Substitutions in a minibinder against a bacterial GIY-YIG domain protein

The target was a bacterial GIY-YIG domain-containing protein.

Target sequence: MYDIKKLAKKEAELKASFHDYFVDFFGSFDYTDISTKKVRVVDVDSHEDVTKLIYGTGLYVIFNDYQSDKNPCSLSVDGLKAIYRGHGTRVKKRVESHLFNSTYNKNKERTNYTVCMKLNGQNGIDIDEEPFRNYRWKVITHSMSGSSKTMREQAEQGFDSVYSRPLGSNA

Starting binder sequence: MNYDAPVTEEDFDEIEKELMDYADEVHGDKSEEELEDLYEYLLGRHTALHKEYAEQGKTAKDLIKALKALVESVQ

Computed backbone of the complex, before any changes:
Amino acid sequence: MYDIKKLAKKEAELKASFHDYFVDFFGSFDYTDISTKKVRVVDVDSHEDVTKLIYGTGLYVIFNDYQSDKNPCSLSVDGLKAIYRGHGTRVKKRVESHLFNSTYNKNKERTNYTVCMKLNGQNGIDIDEEPFRNYRWKVITHSMSGSSKTMREQAEQGFDSVYSRPLGSNA
Amino acid sequence: MNYDAPVTEEDFDEIEKELMDYADEVHGDKSEEELEDLYEYLLGRHTALHKEYAEQGKTAKDLIKALKALVESVQ
């Protein structure tokens, strides 16, 4: 049967079920007592620490101790506040591009990449350089192997529903 | 991972990494937007083929070979 309105309703129901799952997940998840190896916490001081992040598909949250009264996000871990959340098919590389942008572009053999995360008017930053090296940085990754883009988008929406969207994640 | 053994659920992440590394090797000169579209396509194909190969008792080696052939077939 050819019925696009019926398929659109099923798609909306599926998206809602993903959203509800992630709202429940984030609403109950305790970042101070990580109970699964699918969630990884990495303090990032230098480019070498990127090797500790998950490689593949997932969600990531970037934290630092730069405090802003304009950041509505309520998630704090170890005194650091979430400033960006995103998803990707290659989380390690995506985080590298955000936090070590010059090194990422130098090592990329083929094209320059400028990321969407903006901090202090800069797209892409180098946290081992001024002024950013004066802050503590932490990245928390959620492995989501096998997830679709739709599922990861609903994970972001679930995150935002529980914690509010971080200031850096405008778009 | 044992390449010559039937593929298991536990092999998924390592095979995904091999697939994405190969896609970057072959198509890394594309724009970031094109690469994101390619990666999403390849991940969808991997998810389907992994399930199929696991059900048929096919090896991780054969799955990786099929996935790399798919990467090479993309223009």

All structures and binding effects described here were computed rather than measured.

Trial 1 placed K17D/M20F in the starting binder, the initial reference. Both original residues, on helix 1, lay against target Y55, and M20 also met target R90. The variant was expected to bind far more weakly. No reliable binding arrangement emerged, so the contacts could not explain the loss.

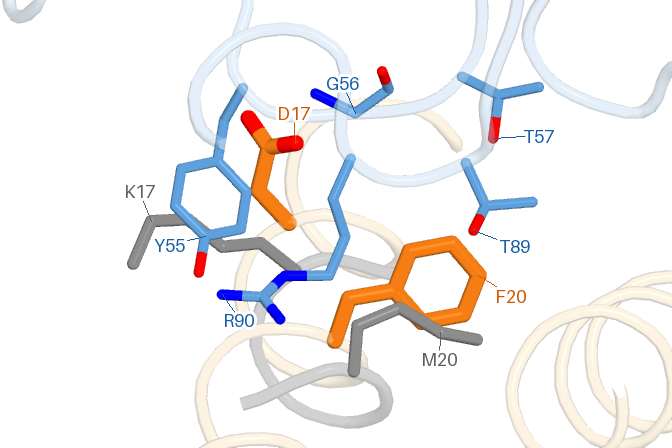
K17D/M20F near target Y55 and R90, with old side chains in gray, new ones in orange and target residues in blue. Each close-up shows one of several predicted models, with close polar atoms joined by dashes; only those that persist from model to model count as bonds in the text.

Trial 2, D24Q/E40T, replaced acids on helices 1 and 2 that formed salt bridges with target R90 and R152, respectively. Predicted binding suffered badly. The binder could not be placed with confidence, plausibly because neutral side chains cannot balance the charge of these arginines.

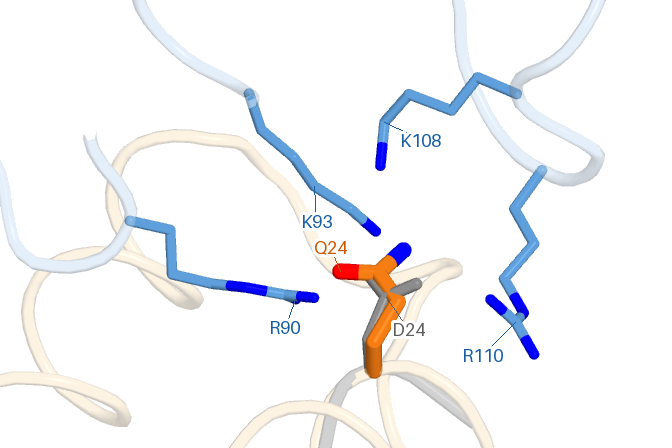
D24Q overlaid on the reference pose, near target R90 and K93.

Trial 3 tested E32M/Y39V on helix 2. E32 rested against target Y113, while Y39 contacted target T89 and hydrogen-bonded to target R90. Binding was expected to fall steeply relative to the reference. The new contacts were uncertain, though valine probably lacked the reach to replace tyrosine.

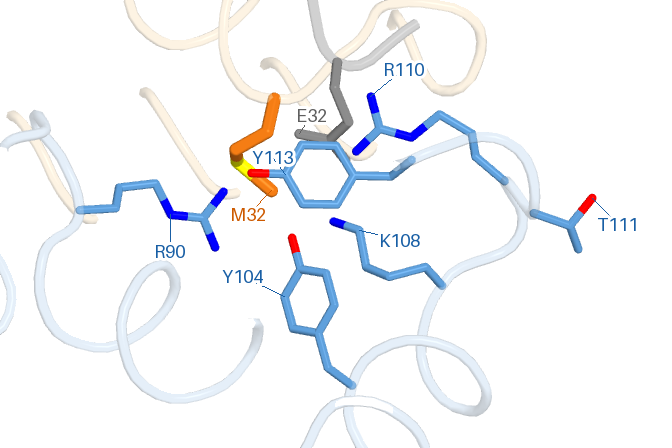
E32M near target Y104, R110 and Y113.

Trial 4 introduced F12Y/D24E on helix 1, where F12 touched target loop residues S145 and G146 and D24 paired with target R90. The takeaway was that predicted binding improved. Y12 stayed against target G146 and E24 kept the salt bridge, although binder E16 lost a hydrogen bond to target T57. The longer acid may have reached the arginine more comfortably, but the contacts offered no clear explanation. This variant became the reference.

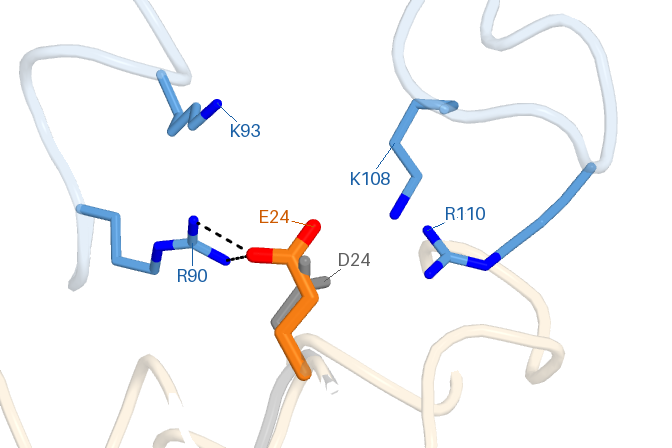
D24E near target R90 and K93.

Trial 5 made E16F/K17E on helix 1. E16 only grazed target G56, T57, T89 and S145, and K17 leaned on target Y55. The pair appeared highly beneficial to modelled binding. F16 settled against target G56 and T89. E17 kept the tyrosine contact, hydrogen-bonded to the target G56 backbone and paired with target R90, while binder D21 and E24 gained salt bridges to target R90 and K93, respectively. Better packing and charge matching may both have contributed, and the variant became the reference.

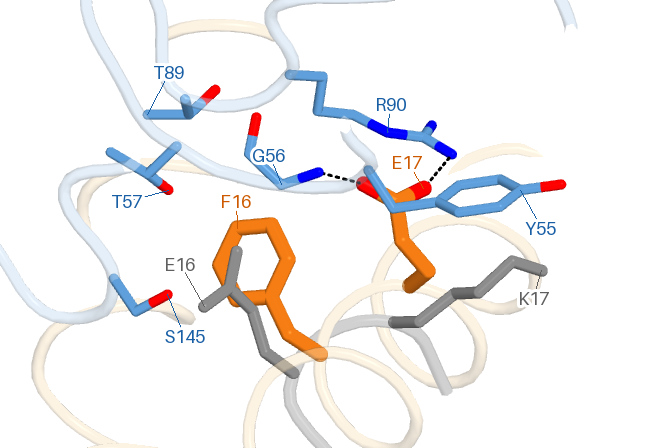
E16F/K17E near target Y55, G56, T89 and R90.

Trial 6 tried F16Q/E32M. F16 lay against target G56 and T89, while E32 touched target Y113, hydrogen-bonded to target Y104 and paired with target R110. In the reference, these substitutions seemed unfavorable to predicted binding. Q16 only brushed target T57, and M32 retained just target Y113. Losing either the ring's packing or the acid's polar bonds could account for this.

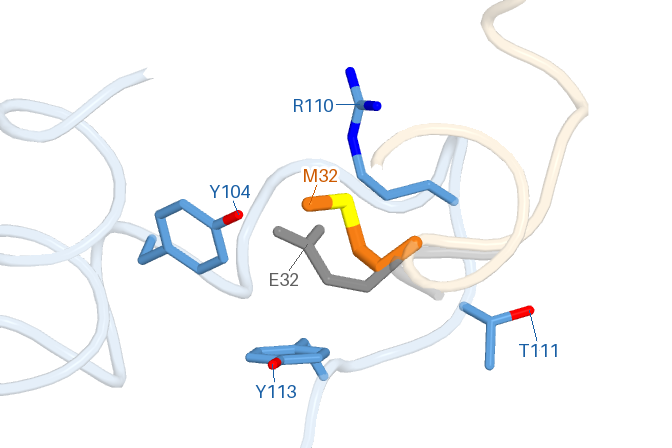
E32M beside target Y104, R110, T111 and Y113.

Trial 7, F16L/E17D, altered the ring lying on target G56 and T89 and the acid reaching target Y55, G56 and R90. Much weaker binding than the reference's was expected. L16 scarcely reached target G56, and D17 turned to target R40 and the Y55 backbone. Binder E32 and Y39 also lost hydrogen bonds. The smaller side chains apparently could not preserve the fit.

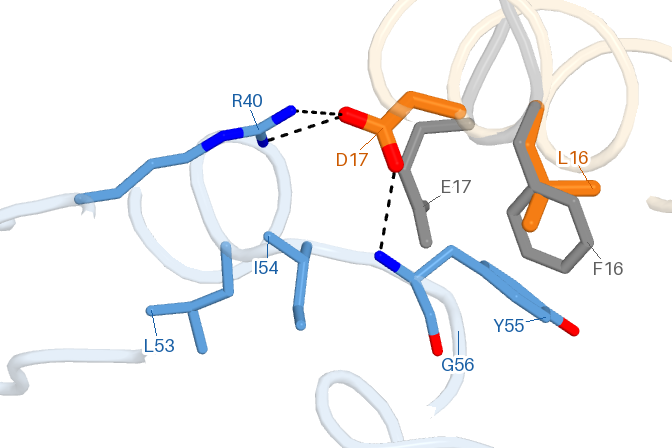
F16L/E17D near target R40, Y55 and G56, with the reference overlaid on the new pose.

Trial 8 combined Y12S/E17D. Y12 covered target S145 and G146, and E17 engaged target Y55, G56 and R90. Computed binding suffered severely, and no dependable pose was found. Serine probably left the loop uncovered, but its effect could not be separated from that of shortening the acid.

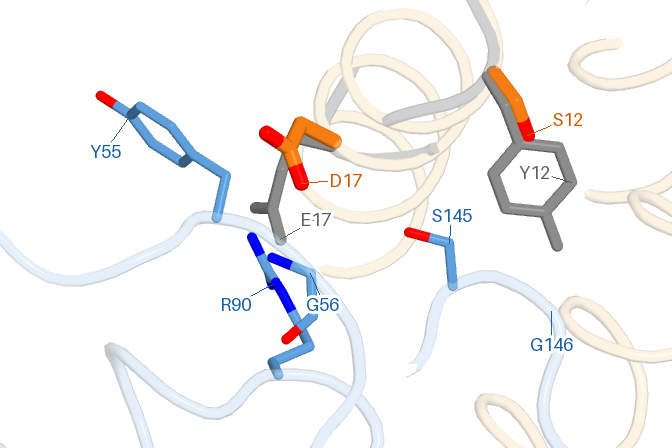
Y12S/E17D overlaid on the reference pose, near target Y55, R90, S145 and G146.

Trial 9, E17L/D21Q, replaced two helix 1 acids that both paired with target R90. Binding was expected to decrease sharply. L17 kept only target Y55, and Q21 made no lasting contact. The binder shifted, separating its Y12 from target S145 and its F16 from target G56, which suggested that the new pair held the helix in place less well.

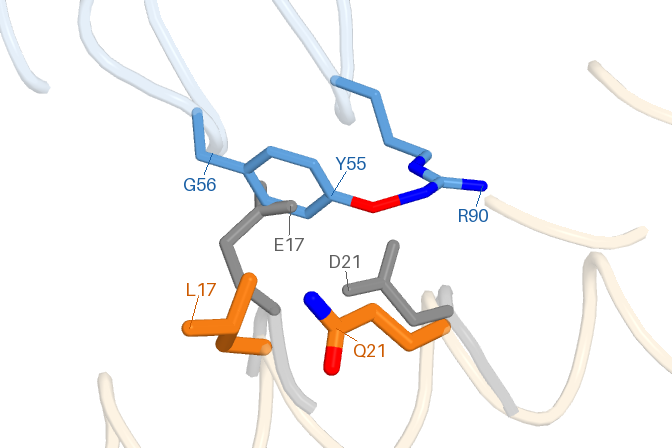
E17L/D21Q near target Y55, G56 and R90.

Trial 10, E17Y/D21V, replaced the same two partners of target R90. Here the prediction was that binding improved. Y17 lay against target Y55, V21 skimmed it, and binder F16 and M20 gained contact with it. Packing around this tyrosine seemingly outweighed the lost salt bridges and hydrogen bonds, so charge loss alone was unlikely to explain trial 9. This variant became the reference.

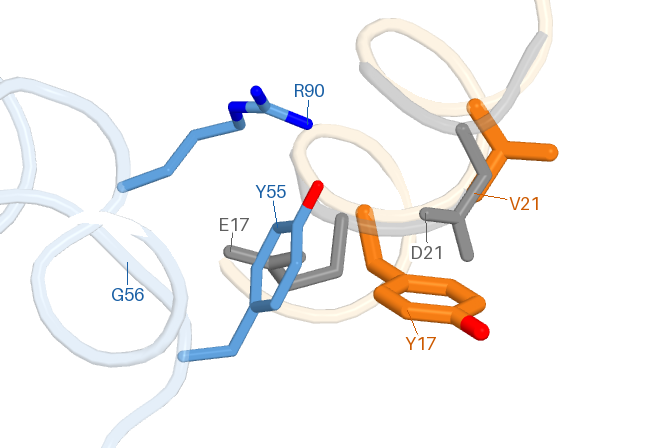
E17Y/D21V near target Y55, G56 and R90.

Trial 11 tested G28M/E32H. G28, in a binder loop, had no stable target contact, whereas E32 hydrogen-bonded to target Y104 and touched target Y113. The pair appeared very detrimental to predicted binding, leaving the pose unresolved. Histidine may have suited the tyrosines poorly, or the loop may have needed glycine's flexibility.

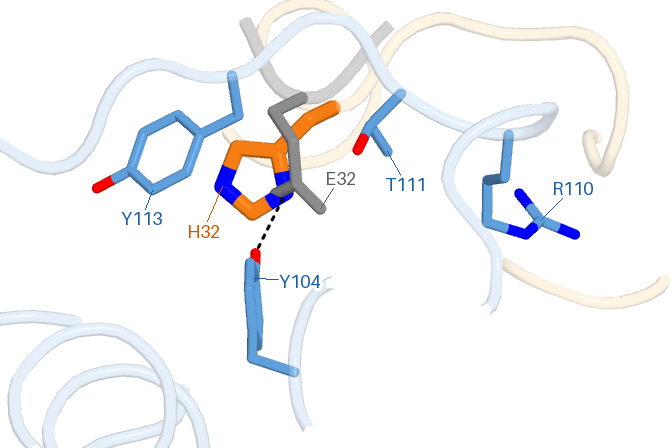
E32H near target Y104 and Y113.

Trial 12 made E40L/T47G on helix 2. E40 contacted target T89 and K149 and paired with target R152, while T47 hardly met target G146. The substitutions seemed strongly unfavorable to computed binding. No trustworthy complex emerged, but leucine cannot form a salt bridge, and glycine may have destabilized the helix.

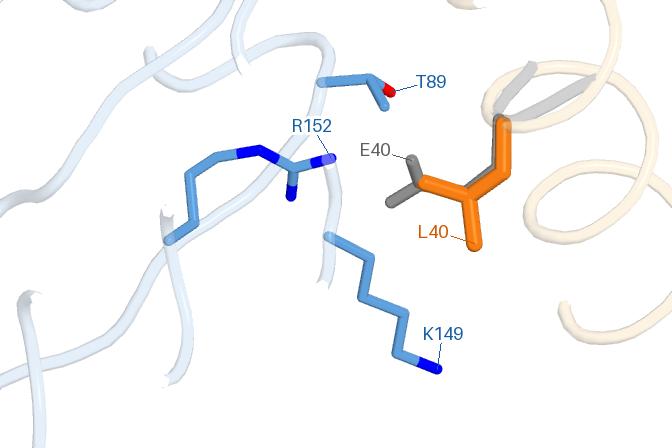
E40L overlaid on the reference pose, near target T89, K149 and R152.

Trial 13, E40Y/L43Y, changed that same partner of target R152 and a leucine nestled against target T57, T89 and G146. The variant was expected to bind far less tightly than the reference. Its placement was uncertain, though the two rings may have crowded the interface as well as removing a charge pair.

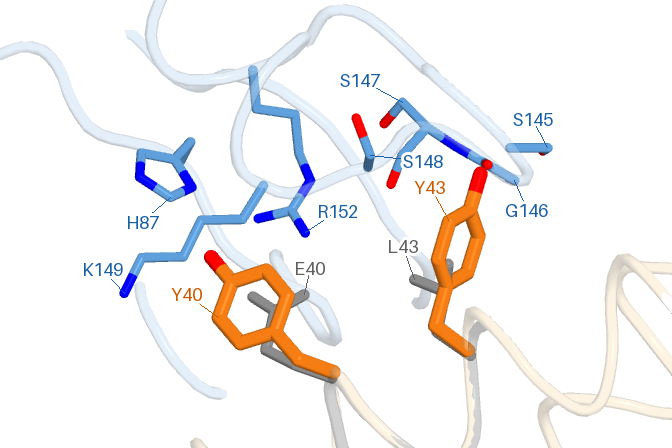
E40Y/L43Y overlaid on the reference pose, near target G146, K149 and R152.

Trial 14 introduced F16H/D29N. F16 touched target Y55, G56 and T89, and binder loop residue D29 had no persistent target partner. Modelled binding suffered. H16 kept target Y55 and T89 and hydrogen-bonded to the latter's backbone, while N29 stayed unengaged. Binder L43, however, lost its packing against the target, a cost the new bond apparently did not repay.

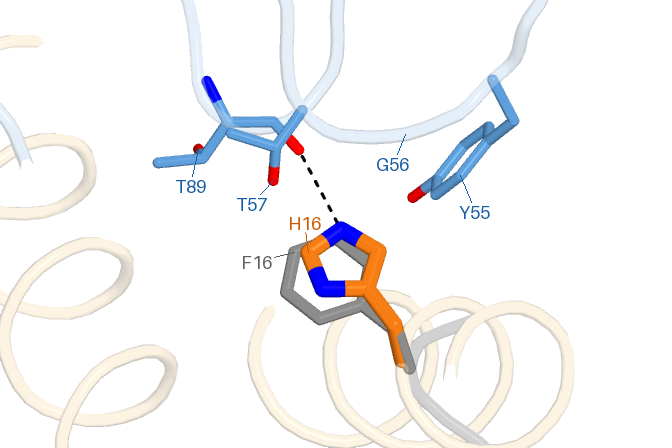
F16H near target Y55, G56 and T89.

Trial 15 tried E24Y/D29E. E24 formed a salt bridge with target R90, while D29 made no regular contact. Binding was expected to drop far below that of the reference, and the binder found no convincing position. Losing the bridge was a plausible cause, though the loop substitution could have contributed.

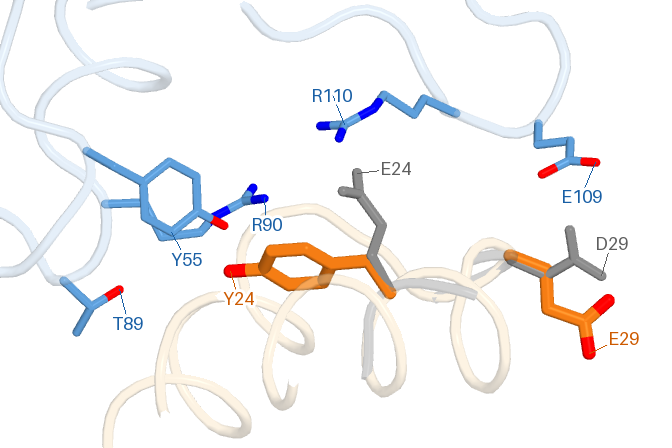
E24Y/D29E overlaid on the reference pose, near target R90, E109 and R110.

Trial 16, Y17G/E24R, changed the ring against target Y55 and the acid paired with target R90. The upshot was that predicted binding deteriorated greatly. The new contacts could not be assigned, but glycine offers no side chain for packing, and the new arginine probably repelled the target's.

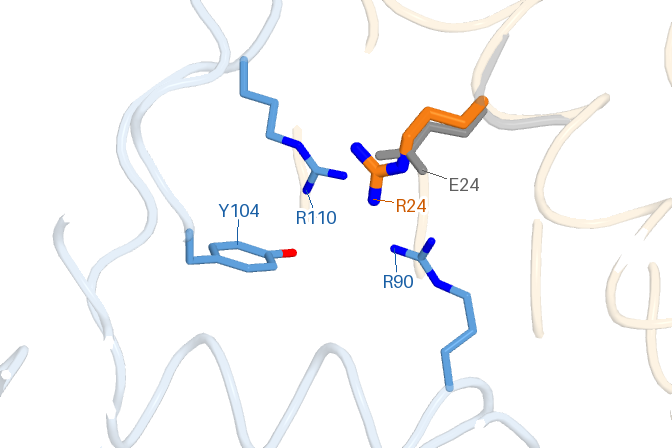
E24R overlaid on the reference pose, near target R90 and R110.

Trial 17 tested F16Y/L43S. F16 sat against target Y55, G56 and T89, and L43 against target T57, T89 and G146. The pair appeared highly detrimental to modelled binding. Y16 moved to target T57 and S145, hydrogen-bonding to the former, while S43 only grazed target G146 and S147. Making both residues more polar likely disrupted the nonpolar packing around target T89.

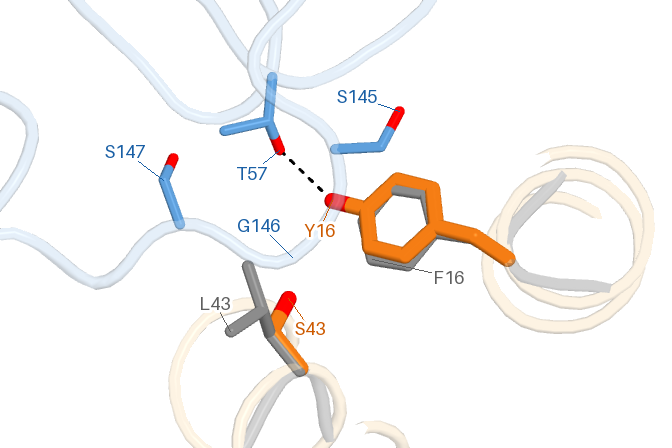
F16Y/L43S near target T57, S145, G146 and S147, with the reference overlaid on the new pose.

The best design overall came from trial 10. It carried F12Y/E16F/K17Y/D21V/D24E relative to the start and was predicted to bind far more tightly, with a confidently modelled interface.

Final binder sequence: MNYDAPVTEEDYDEIFYELMVYAEEVHGDKSEEELEDLYEYLLGRHTALHKEYAEQGKTAKDLIKALKALVESVQ

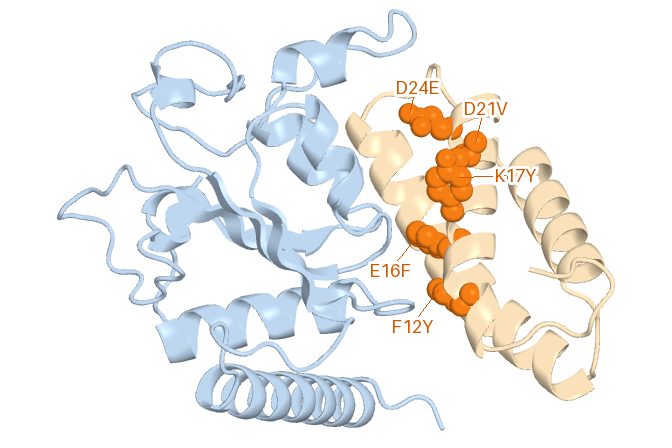
The final complex, with the target in pale blue, the binder in pale orange and side chains that differ from the start as orange spheres.

The predictions favored a binder that covered the target's loops with aromatic and nonpolar side chains: F16, Y17 and M20 around target Y55, F16, Y39 and L43 around target T89, and Y12 over target S145 and G146. Around this patch they favored acids, with binder E24, E36 and E40 facing target R90, R94 and R152, respectively, and binder D13 and E32 hydrogen-bonding to target S145 and Y104.

They disfavored smaller or more polar replacements for binder F16, loss of the acid at binder position 24, 32 or 40, small residues at 12, 17 or 39, and serine or tyrosine at 43. Acids at 17 and 21 were dispensable when packing around target Y55 increased. Because substitutions always came in pairs, and binder D13 and E36 were never varied, these preferences for individual positions remained inferences.